# Reading an Antibody Interface on a DUF2577 Domain Protein

Target, the DUF2577 domain-containing protein from *Chengkuizengella marina* (perhaps one domain of it): MKNIDKLAQMFKERENQDYIGVTIGNVISTSPLRISYGQSVILESRHLVISKTFFNSHAEKGDKVMMMPDNKLKKWYVIDTVVSM

Starting design, an antibody Fv made of a VH and a VL domain: VH: EVQLQQSGAELVKPGASVKLSCTASGFILKDYQMHWVKQRPEQGLEWIGRILAAFDVRKYDPKFQGKATITADTSSNAAYLQLSSLTSEDTAVYFCARLGDGLDYWGQGTLVTVSS VL: DIVLTQSPASLAVSLGQRATISCRASESDDYKAAELFHWYQQKPGQPPKLLIYRASTLASGIPTRFSGSGSRTDFTLTINPVEADDVATYYCQQLSKKPDAFGGGTKLEIK

Backbone model:
């Protein structure tokens, strides 16, 4: 089971109101696109929806991105790179 | 084992269109940015555009807007470059390349010759 | 648009000597320019081959006599020592939020 699937299962099992919301991902690779959430979750193209702004920016490994998941943690929406943390 | 195989040379008349193919093996094409590059005889490299097929997004150099159309077919693991309204200025070798850390794998190139 | 100006356009170097190729960008994204800057080698009849990525990192299989440096708008490729196999044309590339750009090329010959 991939770590993203484990995260979704844990959230479902807790039955609580603590949704992830807007969060920061780290670009691990840009081609192929891989973004980490936290220490152990890797998001790949099948998990992602990207903005045209993000695509046009030529993000680089190590960049941080503003993103948010849907309620079922099936898709993660990558909004743009961010410059402060 | 990563390879990009491009279609064969084309001899075409002015005003025609041509569609060039770039078939990937050893990796899943849709997950990588695929770039197209033009090289006229005895000239340098010109960037045409790029596609990220998994998200169906593409970007072109403005000089190639209306001239070039970049597409991909995930079922055949291939990318395509269509060139329309061909003129002698379009006579060149056309390369596809994969973006990794830089353009790390290139096709062998396809020569397009536009002659009357 | 970003214009990359390579100098010299051609260069003749004796075997065993040092070759230096310059690439200057007309503008830069100051904090990421080097991360999106690459060098390629192209021999006649062949596609380009990646030499150096992110300005200074050698691509797989590239000998250590190739090196790259620079930041912002000024980048340098150094070949030391030059060998006969290095006869080729060298191109710089800048990936960008604007159209991606290649330099005009530098042809290296042995004198």
């Amino acid at each position: 089971m991939k770590n993203i699937d484990k995260l979704a299962q844990m959230f479902k099992e807790r039955e609580n109101q603590d949704y992830i919301g807007v969060t920061i991902g780290n670009v691990i690779s840009t081609s192929p696109l891989r973004i980490s959430y936290g220490q152990s979750v890797i998001l790949e193209s099948r998990h992602l929806v990207i903005s045209k702004t993000f695509f046009n920016s030529h993000a680089e490994k190590g960049d941080k991105v503003m993103m948010m998941p849907d309620n079922k943690l099936k898709k993660w929406y990558v909004i743009d790179t961010v410059v402060s943390m | 084992e990563v390879q990009l195989q491009q279609s064969g040379a084309e001899l075409v008349k002015p005003g025609a269109s041509v569609k060039l193919s770039c078939t990937a093996s050893g990796f899943i094409l849709k997950d990588y940015q695929m770039h197209w590059v033009k090289q006229r005889p005895e000239q340098g490299l010109e960037w045409i555009g790029r596609i990220l097929a998994a998200f169906d997004v593409r970007k072109y150099d403005p000089k190639f807007q209306g001239k070039a159309t970049i597409t991909a077919d995930t079922s055949s693991n291939a990318a395509y470059l269509q060139l329309s309204s061909l003129t002698s200025e379009d006579t060149a070798v056309y390369f596809c390349a994969r973006l990794g850390d830089g353009l790390d794998y290139w096709g062998q190139g396809t020569l397009v010759t536009v002659s009357s | 648009d970003i214009v990359l100006t390579q100098s010299p356009a051609s260069l003749a170097v004796s075997l065993g000597q040092r070759a230096t190729i310059s690439c200057r960008a007309s503008e830069s994204d100051d904090y990421k320019a080097a991360e999106l800057f690459h060098w390629y080698q192209q021999k006649p009849g062949q596609p380009p081959k990646l030499l150096i990525y992110r300005a200074s990192t050698l691509a797989s299989g590239i000998p250590t006599r190739f090196s790259g440096s620079g930041s912002r708008t000024d980048f340098t490729l150094t070949i030391n020592p030059v060998e006969a196999d290095d006869v080729a044309t060298y191109y710089c590339q800048q990936l960008s939020k604007k159209p991606d750009a290649f330099g005009g090329g530098t042809k290296l010959e042995i004198k």

## The site and the starting interface

Residues are numbered sequentially along each chain. Every structure and every binding outcome in these notes is a model's prediction, not an experimental finding.

The target's site combines loop residues (Thr30 to Leu33, His58, Glu60, Val83), helix residues (Ser45, Lys52, Phe55 to Ser57) and strand residues (Leu48, Ile50, Asp63). It offers a greasy patch, an exposed aromatic ring, a histidine and two acidic side chains.

In the starting design, VH covers most of the greasy surface. VH Phe55 rests on the target's Leu33, Ser45, Leu48, Val49 and Ile50, while VH Arg50, Leu52 and Val57 gather around the target's Phe55. VL handles the polar edge: VL Lys32 forms a salt bridge with the target's Asp63, and VL Arg54 forms one with its Glu60.

Each trial below changes the best design so far, and a change is carried forward only if it is predicted to improve on that design.

## Trial 1: VH Phe55 to Arg

VH Phe55, in CDR-H2, fills the greasy patch formed by the target's Leu33, Leu48, Val49 and Ile50, with Ser45 at its side. The swap puts a long, positively charged side chain there.

In simulations of the complex with the target, the VH Phe55 to Arg variant is predicted to bind far less favorably than the best design so far, which stays unchanged. The model finds no reliable placement for Arg55. The likely reason is that a charge is poorly suited to a greasy surface.

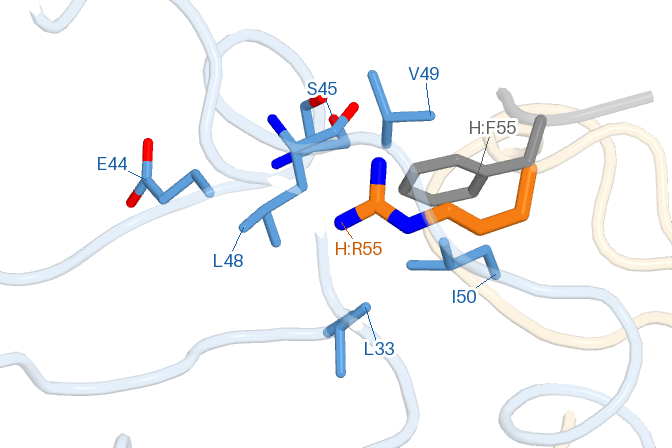
VH Phe55 to Arg, laid onto the earlier design's pose, with the old side chain gray, the new one orange and target residues Leu33, Glu44, Ser45, Leu48, Val49 and Ile50 blue. In every panel, a dashed line is a polar contact in that particular model; only those that persist from model to model count as bonds in the text.

## Trial 2: VL Asp100 to Thr

VL Asp100, in CDR-L3, hydrogen-bonds to the target's His58 and packs against it. Thr is smaller and carries no charge.

VL Asp100 to Thr is predicted to leave the antibody a weaker binder, so the swap is dropped. Thr100 keeps only a marginal contact with His58, although the backbone of VL Ser96 gains a hydrogen bond to the same histidine. Thr probably falls short because it lacks the negative charge that suits a histidine.

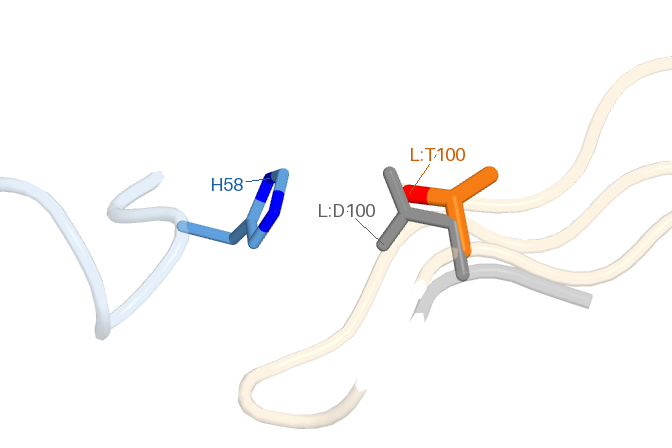
VL Asp100 to Thr beside the target's His58.

## Trial 3: VH Asp31 to Trp with VL Tyr31 to Trp

VH Asp31, in CDR-H1, hydrogen-bonds to the target's Ser45. VL Tyr31, in CDR-L1, makes only slight contact with the target's Val83. Both become Trp, the largest side chain available.

Modelled here is the binder carrying both swaps, which is expected to underperform the best design so far; that design stands. Yet both Trp residues find partners: VH Trp31 packs on the target's Ser45 and Arg46, and VL Trp31 on its Asp63 and Val83. VH Leu99 loses its packing on the target's Ser31. One possible reason is the loss of Asp31's negative charge near Arg46, but the pair cannot be separated.

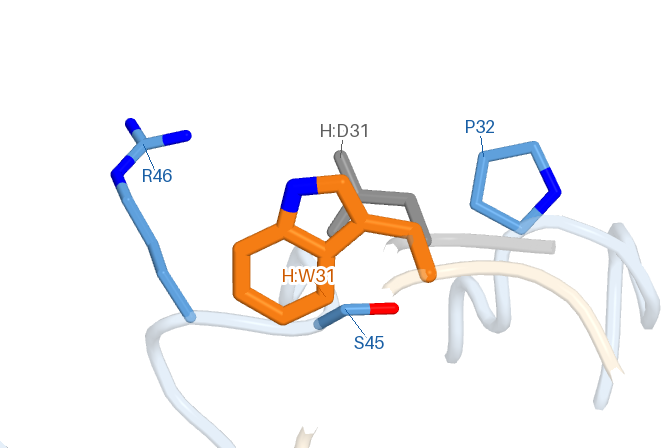
VH Asp31 to Trp, with the target's Pro32, Ser45 and Arg46.

## Trial 4: VH Val57 to Asp with VL Ser96 to Thr

VH Val57, in CDR-H2, packs on the target's Phe55. VL Ser96, in CDR-L3, lightly touches the target's Asn56 and His58. The first swap brings a charge, while the second adds a little bulk.

Scoring of this pair against the target places it, by prediction, far below the best design so far, which is kept. Neither new side chain has a trustworthy position, so there are no new contacts to read. A charged Asp facing an aromatic ring is a plausible culprit, though Thr96 is not cleared.

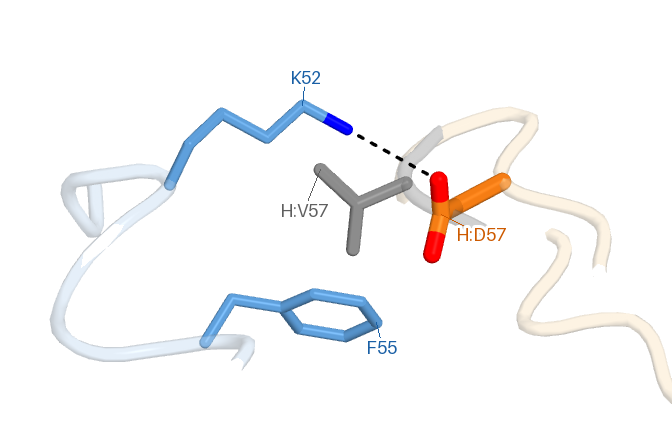
VH Val57 to Asp, with the target's Lys52 and Phe55.

## Trial 5: VH Val57 to Ser with VL Leu95 to Pro

VH Val57 is tested again, this time with a small polar residue. VL Leu95, in CDR-L3, packs on the target's His58 and becomes the rigid Pro.

In simulations of the complex with the target, the double variant is predicted to bind far less favorably than the best design so far, and neither swap is kept. Again the model cannot place the new residues with confidence. Ser offers the target's Phe55 less greasy surface than Val does, which may contribute, but Pro95 could be equally to blame.

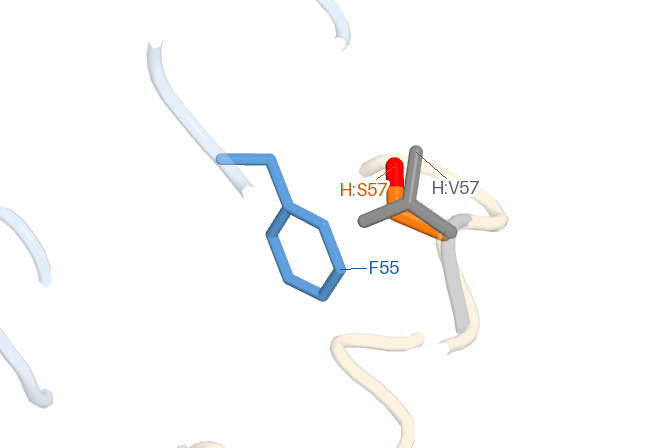
VH Val57 to Ser beside the target's Phe55.

## Trial 6: VH Leu99 to Met with VL Glu35 to Asp

VH Leu99, in CDR-H3, packs on the target's Ser31 and hydrogen-bonds to it through its own backbone. VL Glu35, in CDR-L1, packs on the target's Glu60. Both swaps are conservative.

VH Leu99 to Met with VL Glu35 to Asp is predicted to leave the antibody about as good a binder as before, so the best design so far is retained. Met99 and Asp35 reproduce the contacts of the residues they replace. That fits the chemistry: Met is greasy like Leu, and Asp is acidic like Glu.

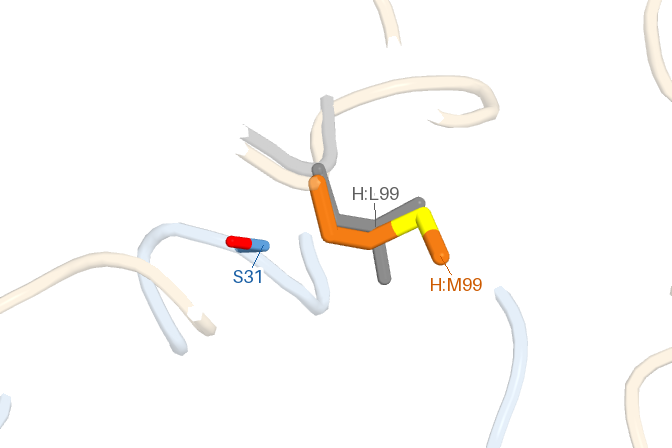
VH Leu99 to Met beside the target's Ser31.

## Trial 7: VH Arg50 to Trp, Leu52 to Tyr and Phe55 to Ser

All three residues belong to CDR-H2. VH Arg50 hydrogen-bonds to the backbone of the target's Phe55 and to His58, and packs on both. VH Leu52 packs on the target's Phe55, and VH Phe55 covers the greasy patch.

Modelled here is the binder carrying all three swaps, which is expected to underperform the best design so far by a wide margin; that design remains in place. No dependable pose emerges for any of the new residues. Small, polar Ser is a poor replacement for Phe on a greasy surface, but the blame cannot be divided among the three.

## Trial 8: VH Phe55 to Ala, VH Leu99 to Gly and VL Ser96 to Ile

This trial trims two VH side chains, Phe55 on the greasy patch and Leu99 at the target's Ser31. It also enlarges VL Ser96, which lightly touches the target's Asn56 and His58.

Scoring of the triple variant places it, by prediction, below the best design so far, which is unchanged. Ala55 reaches only the target's Ile50. Gly99 keeps the backbone hydrogen bond to Ser31 but not the packing, while Ile96 gains a backbone hydrogen bond to His58. VH Arg50 no longer packs on His58, nor VL Lys97 on the target's Ser57. Lost greasy contact at position 55 is a likely contributor.

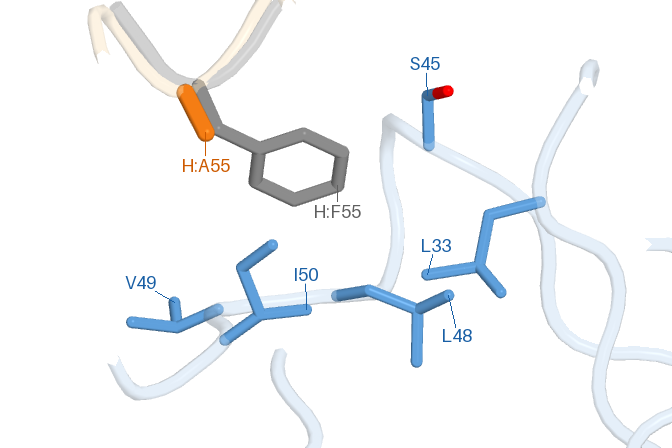
VH Phe55 to Ala, with the target's Leu33, Ser45, Leu48, Val49 and Ile50.

## Trial 9: VH Asp31 to Asn with VL Glu35 to Ile

VH Asp31 hydrogen-bonds to the target's Ser45, and Asn is its uncharged look-alike. VL Glu35 packs on the target's Glu60 and becomes greasy Ile.

In simulations of the complex with the target, this pair is predicted to bind less favorably than the best design so far, and it goes no further. Asn31 keeps the hydrogen bond to Ser45, Ile35 still packs on Glu60, and VL Lys32 even gains a hydrogen bond to the backbone of the target's Ser57. The listed contacts therefore do not explain the drop. Ile's inability to offer Glu60 a side-chain hydrogen bond is one possibility.

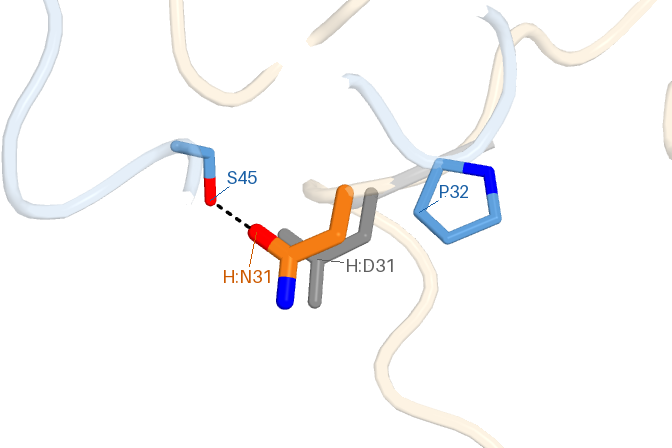
VH Asp31 to Asn, with the target's Pro32 and Ser45.

## Trial 10: VH Leu99 to Glu

VH Leu99 packs on the target's Ser31 and holds it with a backbone hydrogen bond. Glu is acidic and longer.

VH Leu99 to Glu is predicted to leave the antibody a stronger binder, and it becomes the best design so far. Glu99 keeps both contacts with Ser31 and adds a hydrogen bond to the target's His58, a plausible source of the gain. Nearby, VH Gln33 now packs on Ser31 and hydrogen-bonds to the backbone of the target's Thr30, and VH Lys59 does the same to the backbone of its Asn56. In exchange, His58 loses its hydrogen bonds with VH Arg50 and VL Asp100 and its packing with VL Leu36.

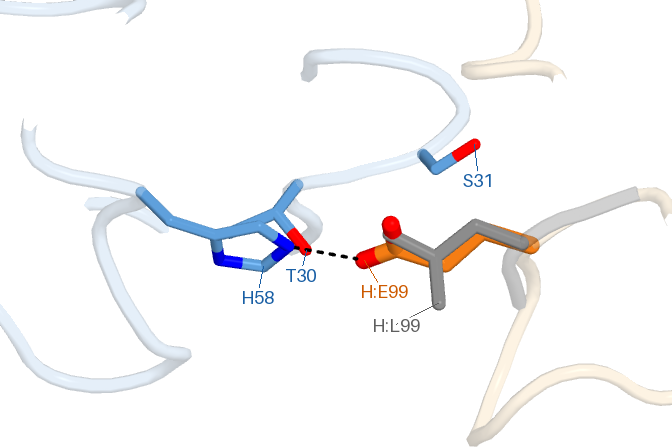
VH Leu99 to Glu, with the target's Thr30, Ser31 and His58.

## Trial 11: VH Asp31 to Asn, Arg50 to Tyr and Gly100 to Tyr

VH Asp31 hydrogen-bonds to the target's Ser45. VH Arg50 now hydrogen-bonds to the backbone of the target's Phe55 and Asn56, and packs on Phe55 and His58. VH Gly100, in CDR-H3, only grazes the target's Ser31.

Modelled here is the binder carrying these three swaps, which is expected to underperform the best design so far by a large margin; VH Glu99 is carried on without them. The new residues have no settled positions. Tyr cannot supply Arg's positive charge at position 50, a possible reason, but the other two swaps may matter as much.

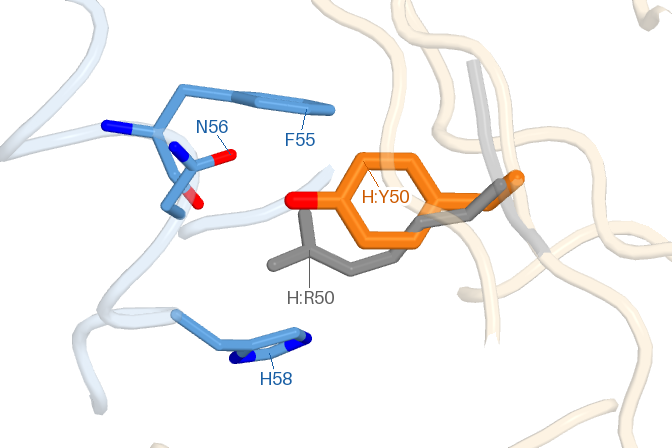
VH Arg50 to Tyr, laid onto the earlier design's pose, with the target's Phe55, Asn56 and His58.

## Trial 12: VH Tyr32 to Asn with VL Arg54 to Pro

VH Tyr32, in CDR-H1, packs on the target's Ser31 and Pro32. VL Arg54, in CDR-L2, now lies close to the target's Lys61, a like charge.

Scoring of this pair places it, by prediction, far below the best design so far, which is kept. Asn32 packs on Ser31 and hydrogen-bonds to it but no longer reaches Pro32, and Pro54 has just a slight contact with the target's Glu60. VL Asp100 regains its hydrogen bond to His58, while VH Gln33 loses its contacts with Thr30 and Ser31, and VH Glu99 its packing on Ser31. Asn lacks Tyr's broad aromatic ring, which may be part of the cause.

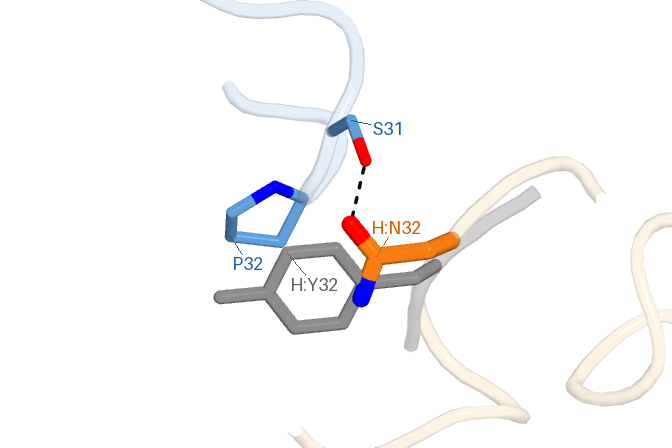
VH Tyr32 to Asn, with the target's Ser31 and Pro32.

## Trial 13: VH Lys59 to Tyr with VL Leu36 to Glu

VH Lys59, in CDR-H2, packs on the target's Asn56 and hydrogen-bonds to its backbone. VL Leu36, in CDR-L1, packs on the target's Glu60.

In simulations of the complex with the target, the double variant is predicted to bind less favorably than the best design so far, and it is set aside. Tyr59 packs on Asn56 without the hydrogen bond. VL Glu36 still packs on Glu60, where two like charges probably repel. Elsewhere, VH Glu99 gains a hydrogen bond to Thr30 and VH Asp31 loses the one to Ser45.

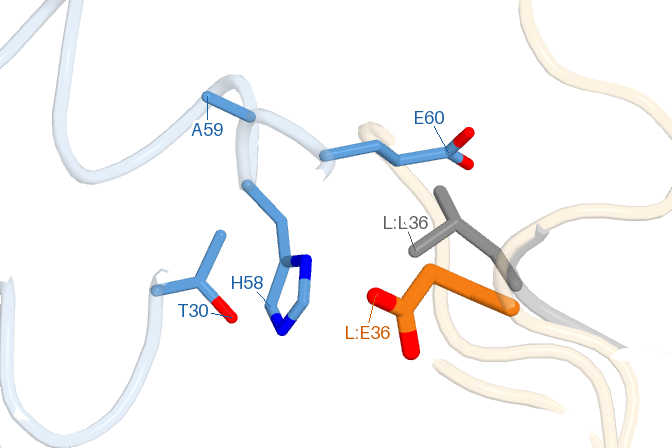
VL Leu36 to Glu, with the target's Thr30, His58, Ala59 and Glu60.

## Trial 14: VH Phe55 to Trp with VH Glu99 to Tyr

VH Phe55 covers the greasy patch, and Trp is a larger aromatic. VH Glu99 contacts the target's Ser31 and hydrogen-bonds to its His58.

VH Phe55 to Trp with VH Glu99 to Tyr is predicted to leave the antibody a much weaker binder, so both original residues stay. Trp55 keeps most of the patch and adds a hydrogen bond to the backbone of the target's Leu48. Tyr99 retains only the backbone hydrogen bond to Ser31. His58 gains contacts from VH Arg50, VL Leu36 and VL Ser96, while VH Gln33 and Lys59 lose theirs with Thr30, Ser31 and the Asn56 backbone. The contacts give no clear account of so large a drop; Trp's extra size may be one factor.

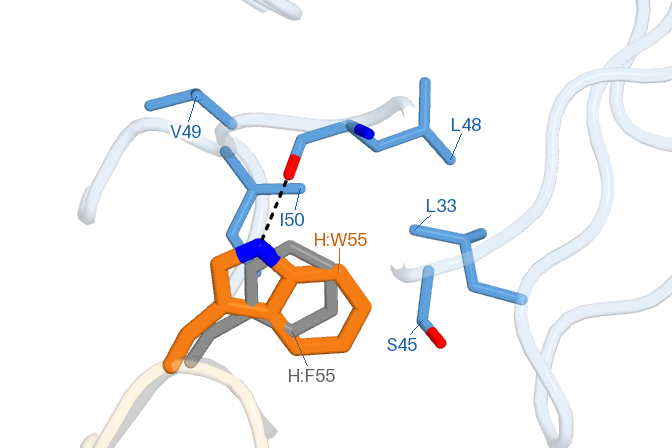
VH Phe55 to Trp, with the target's Leu33, Ser45, Leu48, Val49 and Ile50.

## Trial 15: VH Leu52 to Thr

VH Leu52, in CDR-H2, packs on the target's Phe55. Thr is smaller and partly polar.

Modelled here is the binder carrying VH Leu52 to Thr, which is expected to underperform the best design so far; Leu52 stays. Thr52 scarcely meets the target's Phe55. Because this swap is made alone, the predicted loss belongs to it, and less greasy surface against the ring is the likely reason.

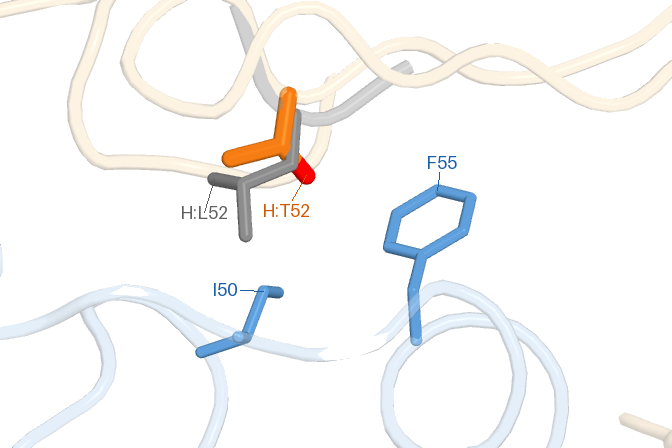
VH Leu52 to Thr, with the target's Ile50 and Phe55.

## Trial 16: VH Asp101 to Asn with VL Glu35 to Ser

VH Asp101, in CDR-H3, has no lasting contact with the target. VL Glu35 packs on the target's Glu60, with two negative charges close together.

Scoring of this pair places it, by prediction, above the best design so far, and both swaps are carried forward. Asn101 still has no lasting contact. Ser35 hydrogen-bonds to Glu60, and relief of the like-charge clash is a reasonable explanation, though Asn101's share is unknown. VH Arg50 regains its hydrogen bond to His58, and VL Tyr31 packs on Val83. VH Asp31 exchanges its hydrogen bond to Ser45 for packing on Pro32, VH Tyr32 leaves Pro32, and VH Gln33 loses its hydrogen bond to the Thr30 backbone.

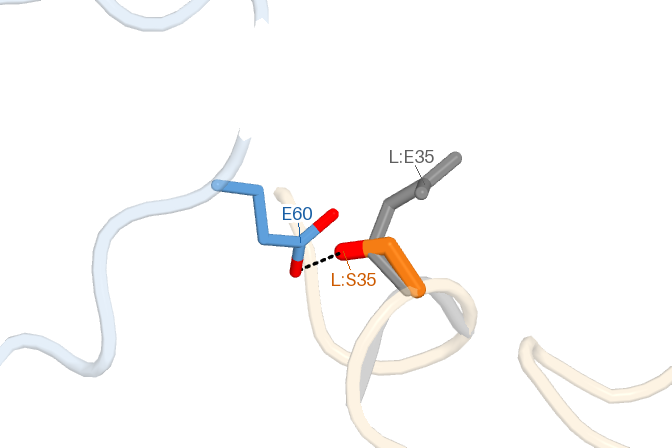
VL Glu35 to Ser beside the target's Glu60, with the old binder laid onto the new pose.

## Trial 17: VH Leu52 to Ile, VL Tyr31 to Leu and VL Leu95 to Lys

VH Leu52 packs on the target's Phe55, VL Tyr31 on its Val83, and VL Leu95 on its His58.

In simulations of the complex with the target, the triple variant is predicted to bind far less favorably than the best design so far, which is left as it was. Ile52 still packs on Phe55, but VL Leu31 and Lys95 hold no lasting contact. VH Glu99 loses its hydrogen bond to His58, and VH Lys59 its packing on Asn56. Some VH contacts return: Asp31 hydrogen-bonds to Ser45 in place of packing on Pro32, Tyr32 packs on Pro32, and the backbone of Gln33 hydrogen-bonds to Ser31. The two lost VL contacts are the likelier cause.

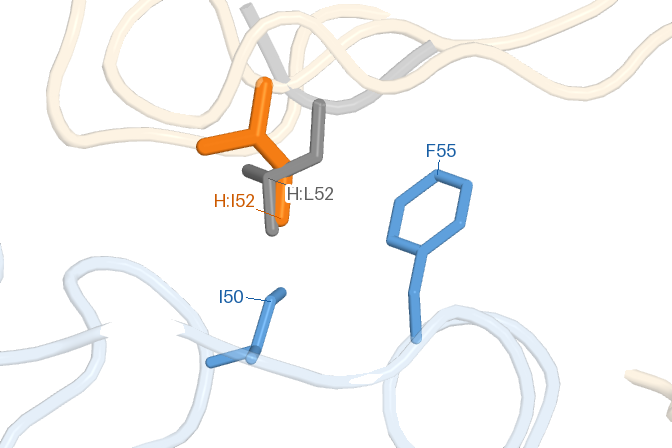
VH Leu52 to Ile, with the target's Ile50 and Phe55.

## Trial 18: VH Gln33 to Asn, VH Glu99 to Leu and VL Lys97 to Ser

VH Gln33, in CDR-H1, lightly touches the target's Phe55 and His58. VH Glu99 hydrogen-bonds to His58, and VL Lys97, in CDR-L3, packs on the target's Ser57. The swap at position 99 restores the starting residue.

VH Gln33 to Asn, VH Glu99 to Leu and VL Lys97 to Ser are together predicted to leave the antibody a stronger binder, and all three are carried forward. Still, the contacts thin out. Asn33 lightly touches Phe55, Leu99 grazes Ser31 and His58, and Ser97 grazes Asn56. VL Lys32 loses hydrogen bonds to the backbone of Ser57 and His58. The contacts do not explain the gain, and no single swap can claim it.

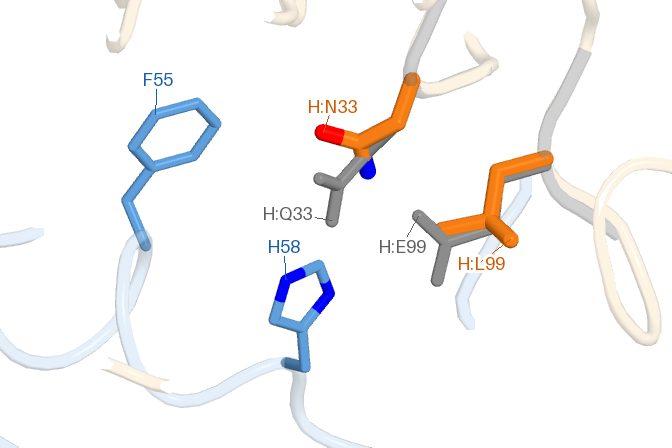
VH Glu99 to Leu and VH Gln33 to Asn, with the target's Phe55 and His58.

## The final design

The overall best is the design from Trial 18, predicted to bind far better than the starting one. It differs from the start by VH Gln33 to Asn, VH Asp101 to Asn, VL Glu35 to Ser and VL Lys97 to Ser.

Final design, VH and VL: VH: EVQLQQSGAELVKPGASVKLSCTASGFILKDYNMHWVKQRPEQGLEWIGRILAAFDVRKYDPKFQGKATITADTSSNAAYLQLSSLTSEDTAVYFCARLGNGLDYWGQGTLVTVSS VL: DIVLTQSPASLAVSLGQRATISCRASESDDYKAASLFHWYQQKPGQPPKLLIYRASTLASGIPTRFSGSGSRTDFTLTINPVEADDVATYYCQQLSSKPDAFGGGTKLEIK

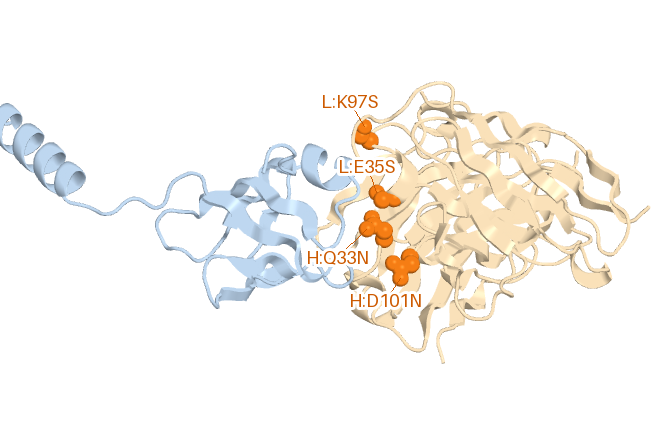
The whole final complex, with the target pale blue, the binder pale orange and the side chains that differ from the start shown as orange spheres.

## What this target wants from a binder

The predictions favor a greasy VH center. Position 55 calls for Phe against the target's Leu33, Ser45, Leu48 and Ile50. Arg alone is predicted to be far worse, and Ser, Ala and Trp all appear in losing combinations. Around the target's Phe55, Leu suits VH 52, where Thr alone loses; Ile keeps the contact but is tested only in company. Val suits VH 57, and the polar swaps there, Asp and Ser, come with large predicted losses, though never alone. VH Arg50 bonds to the backbone of the target's Phe55, and both aromatic replacements sit in failing combinations.

The VL edge calls for matched polarity. Asp at VL 100 suits the target's His58 better than Thr does. Near the target's Glu60, Ser at VL 35 looks favorable, Asp in place of Glu there changes little, and Ile gains nothing. Adding an acid at VL 36 is best avoided, with the caution that Glu was tried alongside another swap. VL Lys32 and Arg54 form salt bridges with Asp63 and Glu60 in the final model; Lys32 is never varied, and Arg54 only in a pair. Leu at VL 95 and Tyr at VL 31 keep useful contacts, but their replacements are likewise never isolated.

VH 99 is more forgiving: Glu improves on Leu when swapped alone, yet Leu returns in the final design. The broader lesson is to match greasy with greasy and charge with opposite charge, and not to judge a design by the number of its contacts.